The target was an HTH hxlR-type domain-containing protein from unclassified Candidatus Micrarchaeota, possibly just one domain of it: MLGNNKWRLLQEISRLYVPDILEALQNKPMRFTDLKKICKSQKTLTQRLHSLEDCGMVTTEVHKEKKQKVTVLYTLTQKGKSAIEIAQNVTKLS

The starting binder was an antibody Fv with these heavy and light chains: VH: QVQLQETGGGLVQPGGSMKISCVTSGFSFKYYGMSWVRQSPGKGLEWVAEIYTRKYGYTTYYAPSVKGRFTVSRDDSQNMVYLQMNNLRAEDTGIYYCAQFNISLQMLPYWGQGTTVTVSS VL: DIVLTQTPLTLPVSPGQRATISCRASQSLLRDDENYLNWYQQKPGQPPKLLVHAASELQSGVPARFSGSGSGTDFTLTIHPVEPEDFATYYCQQEYDRPYTFGGGTKLEIK

Folding the sequences together gives this model.
């Protein structure tokens, strides 16, 4: 993982598909397959989500709605919520 | 290239113990769970065990047929997964595969070649 | 445990023809519009190879002549046209609930 430590989070937020992924997660927790509607390349989506997890903006939860049933949901952390709110405010400047 | 390779199989007596290993390369090991699946003529393909990632505290799950006897573990620094098999029975005989477990998509996209475990008197 | 029943056990087919393999689950594998059913191909002396996940999602590098369909309890793998390299055994697998289970297999044979 490469990049300027001071600006790393800003650089991650600016990557293709990332603002849209974060906005989708702002609405609700989502599965990988739900997020594929935003980023259709499984390889790219995987790389984006791994980077977002590594920088602490996104985490995963294992959700059980029924006995022994497992679903993995991506969710925003507090850092992720703050980051997308800041990015949304930036878009209001244009 | 994604590669997985199992080692450590062989002949063991009933009641004995054996540890098999799987070395991986070509993918970022820390993001993926790992699974053990075995195959025999009598039982076909049978899921044995899985281990989650560090993010999930390395949580493990076992098939009922092996729970209490088998222990799965991993070493993220060496890209390795292990299966410690104790109190082996004839019905544990088979080819043991390690596989990458994609937790988010619930699938096993990459498998090793397998190592044969034979439990016989 | 969720039981997966594959039919037929053996499917003789000529190259160029269509092959249709069925997998029936003892309970629904559908949750939130996603089916937790995968398809694998296995040739003698080789490990299984993932072809399809989520009932219909084709893995990268798998030829377009393979397709998965179905939902809930009834699933189908279709191969059209069948090529000589497709003669193998095909397994369905569920990852809806532990213990994860596989079908008994369907052997696709040259007619």
């Amino acid at each position: 993982m490469l990049g300027n430590n001071k600006w790393r989070l800003l650089q991650e937020i600016s990557r293709l598909y990332v603002p849209d992924i974060l906005e989708a997660l702002q609405n609700k927790p989502m599965r990988f397959t739900d997020l594929k509607k935003i980023c259709k390349s499984q390889k790219t989506l995987t790389q984006r989500l791994h980077s977002l997890e590594d920088c602490g903006m996104v985490t995963t939860e294992v959700h059980k709605e029924k006995k022994q049933k497992v679903t993995v949901l991506y969710t925003l952390t507090q850092k992720g919520k703050s980051a997308i709110e800041i990015a949304q405010n930036v878009t209001k400047l244009s | 290239q994604v590669q997985l390779q199992e080692t450590g199989g062989g002949l063991v007596q009933p009641g004995g113990s054996m540890k098999i290993s799987c070395v991986t390369s070509g993918f970022s090991f820390k993001y993926y769970g790992m699974s053990w699946v075995r195959q025999s003529p009598g039982k076909g393909l049978e899921w044995v065990a899985e281990i989650y990632t560090r993010k999930y505290g390395y949580t493990t799950y076992y098939a009922p047929s092996v729970k209490g006897r088998f222990t799965v573990s991993r070493d993220d620094s060496q890209n390795m997964v292990y299966l410690q098999m104790n109190n082996l029975r004839a019905e544990d005989t088979g080819i043991y595969y390690c596989a990458q477990f994609n937790i988010s998509l619930q699938m096993l996209p990459y498998w090793g070649q397998g190592t044969t475990v034979t439990v016989s008197s | 445990d969720i039981v997966l029943t594959q039919t037929p056990l053996t499917l003789p087919v000529s190259p160029g023809q269509r092959a249709t393999i069925s997998c029936r689950a003892s309970q629904s594998l559908l949750r939130d519009d996603e089916n937790y059913l995968n398809w694998y191909q296995q040739k003698p002396g080789q490990p299984p190879k993932l072809l399809v996940h989520a009932a219909s999602e084709l893995q990268s590098g798998v030829p377009a002549r393979f397709s998965g369909s179905g939902s809930g309890t009834d699933f189908t793998l279709t191969i059209h046209p069948v090529e000589p390299e497709d003669f193998a055994t095909y397994y369905c697998q569920q990852e809806y609930d532990r213990p994860y289970t596989f079908g008994g297999g369907t052997k696709l044979e040259i007619k």

Numbering runs sequentially along each chain rather than by an antibody scheme; binder residues are marked heavy or light. Every structure and effect described here was computed, and none rests on a binding measurement.

The site on the target took in helices (including F32, T33, K36, Q42, H50, E53 and D54), strands (T60, V62, V72 and Y74) and loops (R31 and K67 to T71). Heavy CDR-H1 lay against target H50 and D54, CDR-H2 reached the strands, and CDR-H3 met F32, Q42 and Y74. The light chain made mostly polar contacts around target R31, K36 and K69. Each variant was made from, and compared with, the best design so far, called the template.

## Variant 1: heavy Y56M

Heavy Y56, in CDR-H2, hydrogen-bonded to target T60 and rested against V62. Swapping it for methionine was predicted to be highly advantageous, and this became the template. The methionine gave up the hydrogen bond but touched both target V62 and V72, while light R31 lost its bond to target T71. A flexible, nonpolar chain probably fitted the two valines better than a rigid ring.

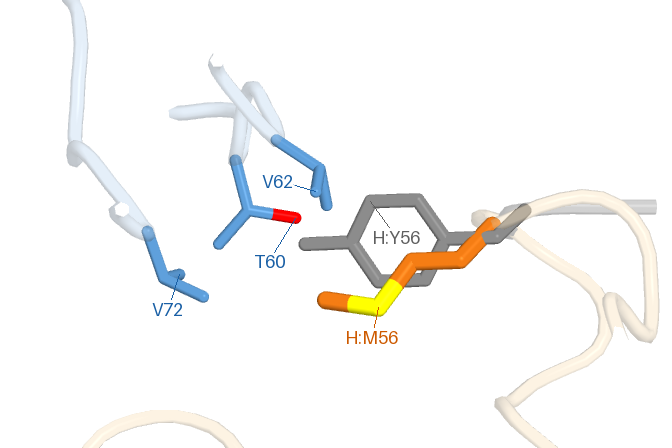
Heavy Y56M beside target T60, V62 and V72, with the old side chain in gray, the new one in orange and target residues in blue. Only one of the repeated predictions is pictured each time, with dashes for its possible hydrogen bonds; the discussion ignores those that don't recur across predictions.

## Variant 2: light D32H

In CDR-L1, light D32 used its backbone to hydrogen-bond with target R31. Histidine was predicted to be tolerated, with no real gain, so the template stayed. The bond survived, as one might expect of a main-chain contact, and new contacts elsewhere, including a salt bridge from light D33 to target R31, brought no net benefit.

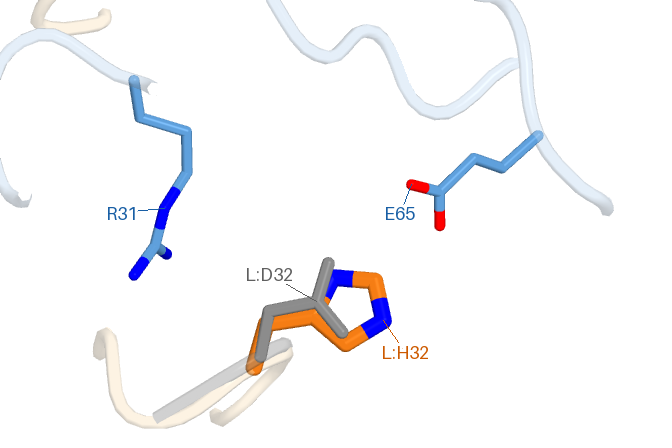
Light D32H with target R31 and E65.

## Variant 3: heavy Y32T

The ring of heavy Y32, in CDR-H1, lay against target H50. The swap to threonine was predicted to be severely damaging and was dropped. No reliable bound arrangement emerged, so there were no new contacts to read. Threonine may have been too small to replace the ring's broad contact with the histidine.

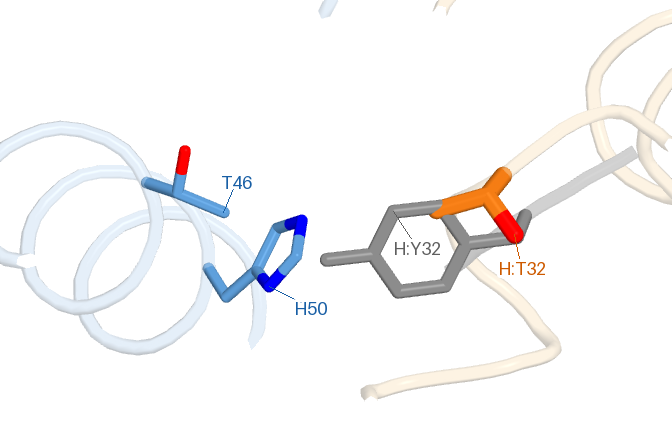
Heavy Y32T with target T46 and H50.

## Variant 4: heavy S104I

Heavy S104, in CDR-H3, touched target F32 and hydrogen-bonded to Y74. Isoleucine here was predicted to be damaging, and the serine stayed. The larger side chain reached target F32, V72 and Y74 but could not make the hydrogen bond, and contacts shifted around heavy Y31 and K55. Extra nonpolar contact apparently did not pay for the lost hydroxyl or the added bulk.

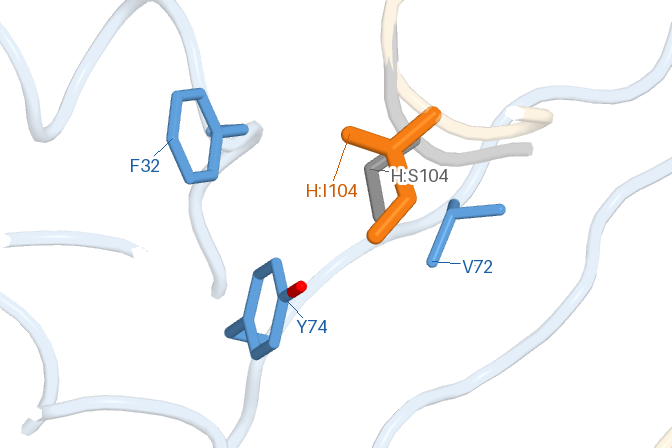
Heavy S104I among target F32, V72 and Y74.

## Variant 5: light E34Y

Light E34, in CDR-L1, formed a salt bridge with target R31 and sat against T33, hydrogen-bonding to it. Predicted to be tolerated, the swap to tyrosine left the template unchanged. The ring still leaned on target T33, but both polar interactions were gone, suggesting that they contributed little or that the ring made up for them.

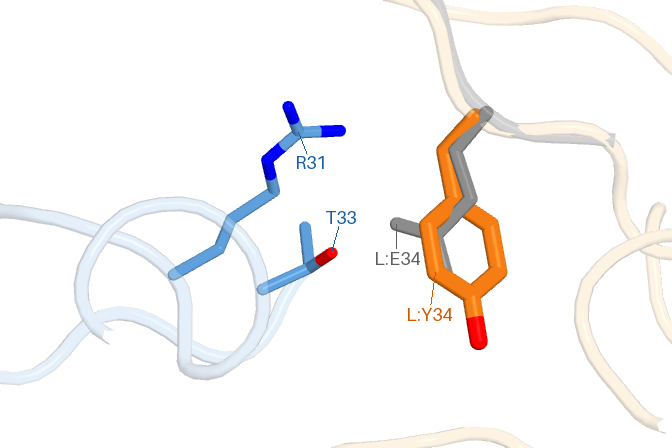
Light E34Y with target R31 and T33.

## Variant 6: heavy K55D

Heavy K55, in CDR-H2, only grazed target E53. Reversing its charge with aspartate was predicted to be very damaging, and the variant was set aside. The complex could no longer be modelled with confidence. A carboxylate near the target's acidic E53 and D54 would plausibly be repelled, however slight the original contact.

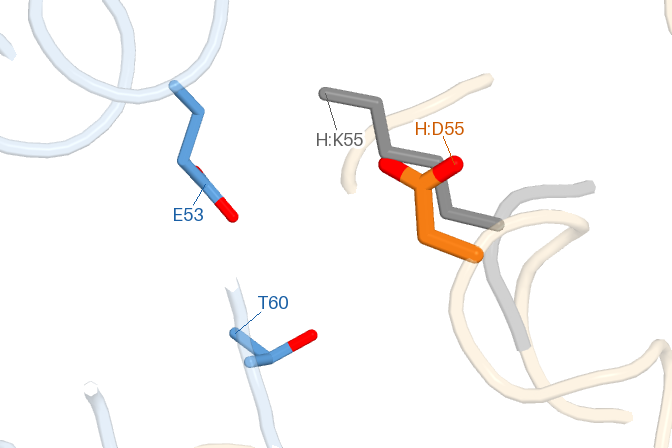
Heavy K55D near target E53 and T60.

## Variant 7: light D97E

Light D97, in CDR-L3, made only glancing contact with target Q68. Lengthening it to glutamate was predicted to be advantageous, and the swap joined heavy Y56M in the template. The glutamate lay against target Q68 and K69, probably because the extra methylene brought that loop within reach. Elsewhere, heavy K55 gained a salt bridge to target D54, and heavy Y52 and S104 settled against V62 and Y74, respectively.

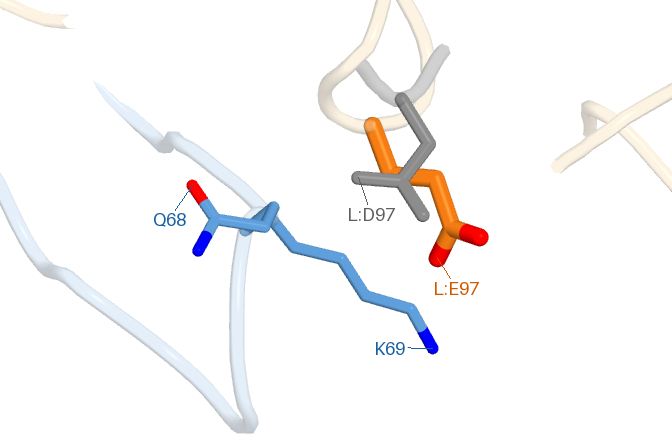
Light D97E with target Q68 and K69.

## Variant 8: heavy Y31R

In CDR-H1, heavy Y31 covered target H50 and D54 and hydrogen-bonded to the latter. Arginine was predicted to be strongly damaging and was not kept. It retained contact with target H50 and formed salt bridges to E53 and D54, yet heavy K30 lost its own bridge to D54 and heavy Y32 came away from H50. The arginine may have competed with one neighbour and unsettled the other, which matching charges could not offset.

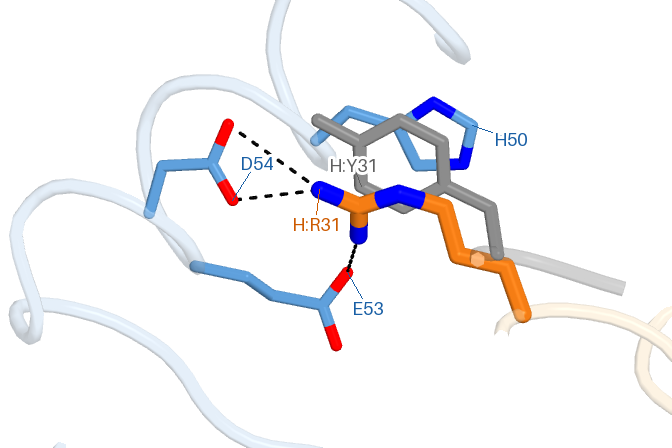
Heavy Y31R with target H50, E53 and D54.

## Variant 9: heavy Q106L

Heavy Q106, in CDR-H3, just brushed target V70. Leucine was predicted to be tolerated but no better, and the template stood. It made fuller contact with the valine, while other contacts came and went: light E97 gained a salt bridge to target K69, for instance, and light E34 lost its bridge to target R31. These changes seemed to cancel.

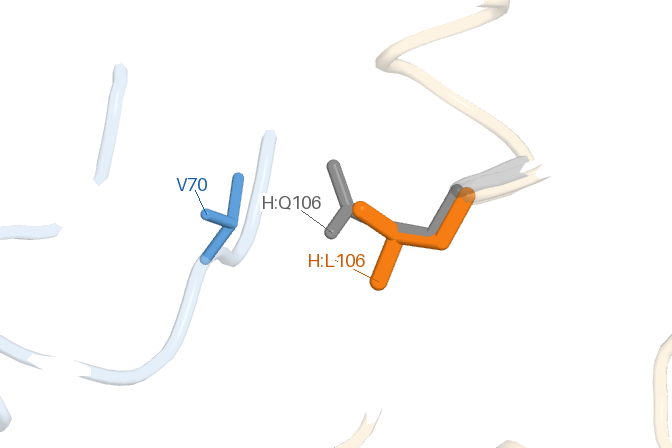
Heavy Q106L beside target V70.

## Variant 10: heavy Y32L

This swap put leucine in place of heavy Y32, the CDR-H1 ring against target H50. It was predicted to be severely damaging, so the tyrosine remained. As with threonine, no dependable binding mode was found. Nonpolar bulk alone therefore seemed insufficient, pointing to a need for tyrosine's flat ring or its reach.

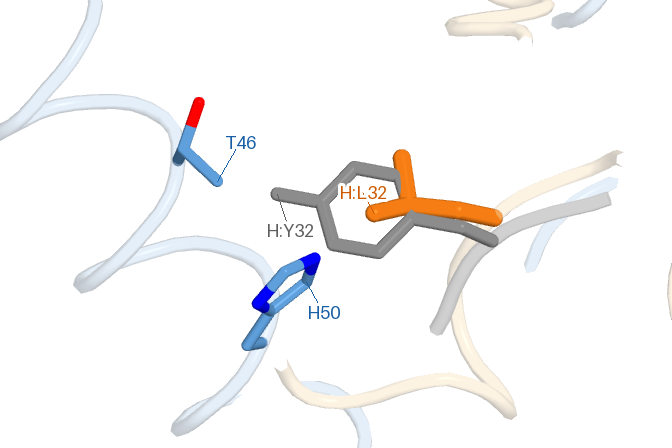
Heavy Y32L with target T46 and H50.

## Variant 11: light R98H

Light R98, in CDR-L3, lay against target Q68, and their backbones shared a hydrogen bond. The swap to histidine was predicted to be tolerated, essentially neutral, and was not carried forward. Both interactions persisted, although some salt bridges elsewhere disappeared. The position probably worked largely through its main chain.

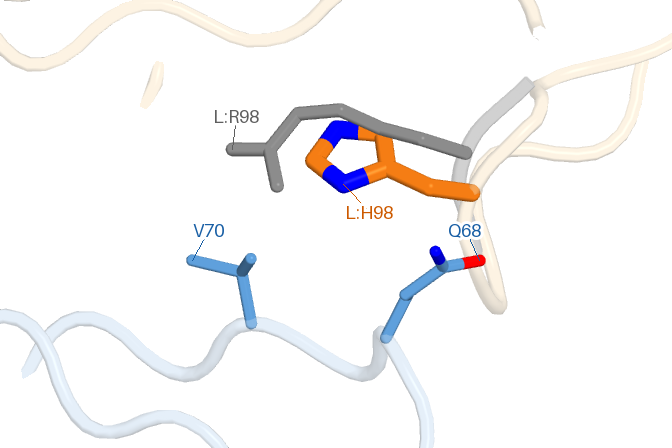
Light R98H with target Q68 and V70.

## Variant 12: heavy M56F

In this template, heavy M56 in CDR-H2 rested on target V62. A phenylalanine there was predicted to be damaging, and methionine was retained. The ring still met the valine, but heavy Y52 lost contact with it, and heavy K55 moved from target D54 to E53 and T60. With tyrosine also inferior to methionine, the likelier problem was the ring's shape rather than the hydroxyl alone.

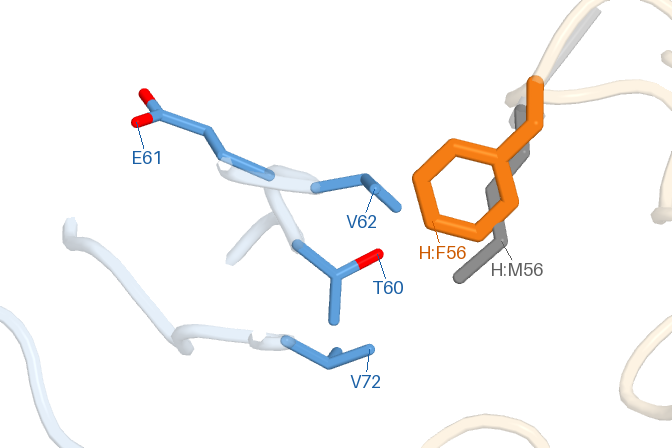
Heavy M56F with target T60, E61, V62 and V72.

## Variant 13: heavy Y31F

Heavy Y31 lay across target H50 and D54, its hydroxyl able to bond with the aspartate. Removing that hydroxyl was predicted to be advantageous, and the phenylalanine entered the template. The ring now spanned target H50, E53 and D54, suggesting that its fit along the helix mattered more than the hydrogen bond. At target K69, light E97 gained a salt bridge as light Y96 lost a hydrogen bond; heavy K55 also lost its bridge to target D54.

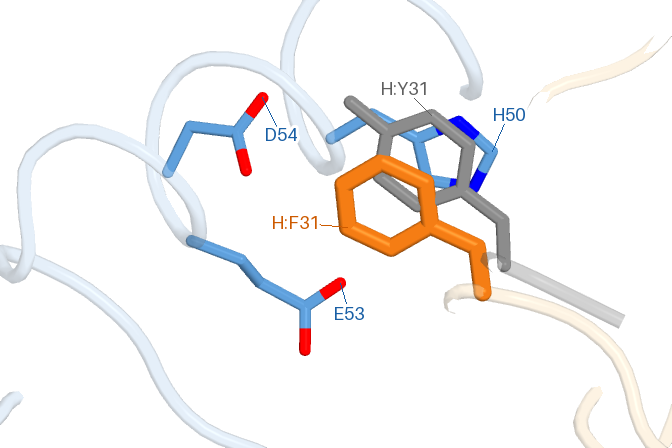
Heavy Y31F with target H50, E53 and D54.

## Variant 14: heavy F31N

Heavy F31, in contact with target H50, E53 and D54, was swapped for asparagine. This was predicted to be highly damaging, and the template kept its ring. The modelling gave no trustworthy placement of the binder. Taken with the arginine result, this suggested that polar groups were a poor substitute for an aromatic surface here.

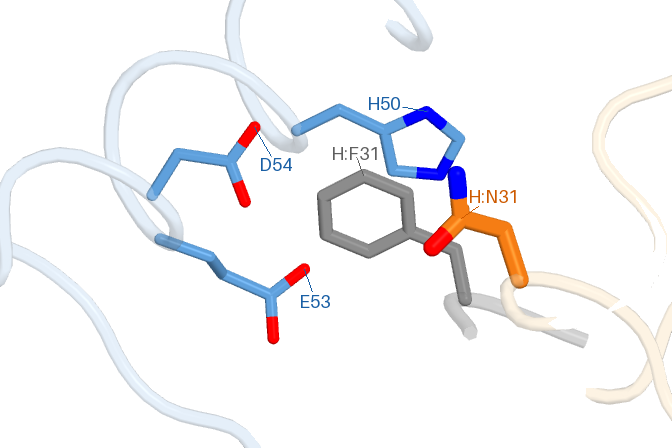
Heavy F31N with target H50, E53 and D54.

## Variant 15: heavy Y52M

Heavy Y52, in CDR-H2, lightly touched target V62 and V70. Methionine was predicted to be damaging and was not adopted. It made no consistent contact with the target, and light E97 lost its salt bridge to target K69, though some other contacts returned. The tyrosine may have helped shape the binding surface, but the contacts did not settle the reason.

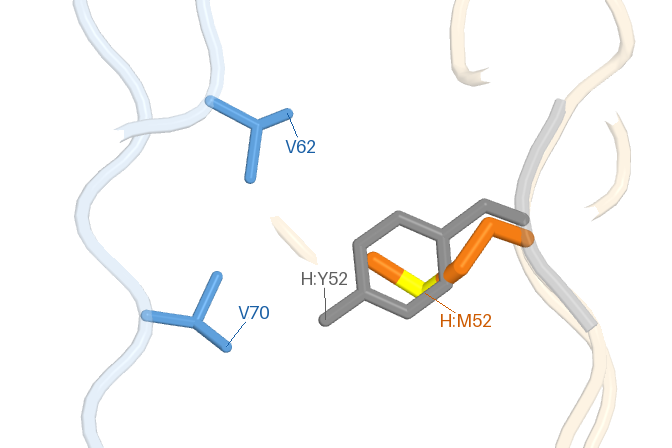
Heavy Y52M near target V62 and V70.

## The resulting design

The best design carried heavy Y31F, heavy Y56M and light D97E. It was predicted to be a large improvement on the start, with a confidently modelled interface.

Its sequence was: VH: QVQLQETGGGLVQPGGSMKISCVTSGFSFKFYGMSWVRQSPGKGLEWVAEIYTRKMGYTTYYAPSVKGRFTVSRDDSQNMVYLQMNNLRAEDTGIYYCAQFNISLQMLPYWGQGTTVTVSS VL: DIVLTQTPLTLPVSPGQRATISCRASQSLLRDDENYLNWYQQKPGQPPKLLVHAASELQSGVPARFSGSGSGTDFTLTIHPVEPEDFATYYCQQEYERPYTFGGGTKLEIK

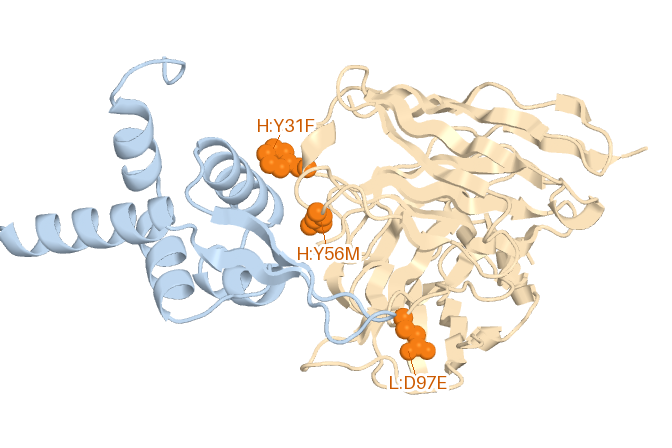
The whole final complex, with the target in pale blue, the binder in pale orange and side chains that differ from the start as orange spheres.

## What this target wants

The predictions favored aromatic rings at heavy 31 and 32 against the target's H50 helix, phenylalanine at the first and tyrosine at the second, with heavy K30 pairing with target D54. They favored flexible methionine at heavy 56 over target V62 and V72, a small hydrogen-bonding serine at heavy 104 by target Y74, and glutamate at light 97, long enough to reach target Q68 and K69. Heavy L105 against target F32 and Q42, and light E57 paired with target K36, also featured in the modelled interface but were never varied. Light 32, 34 and 98 and heavy 106 each accepted the one alternative tried.

The predictions argued against giving up the rings at heavy 31, 32 or 52, putting a ring at heavy 56 or a bulky nonpolar residue at heavy 104, and placing negative charge at heavy 55 near target E53 and D54. Overall, they favored side chains that fitted the surface without disturbing their neighbours over those that merely added a salt bridge or more contact.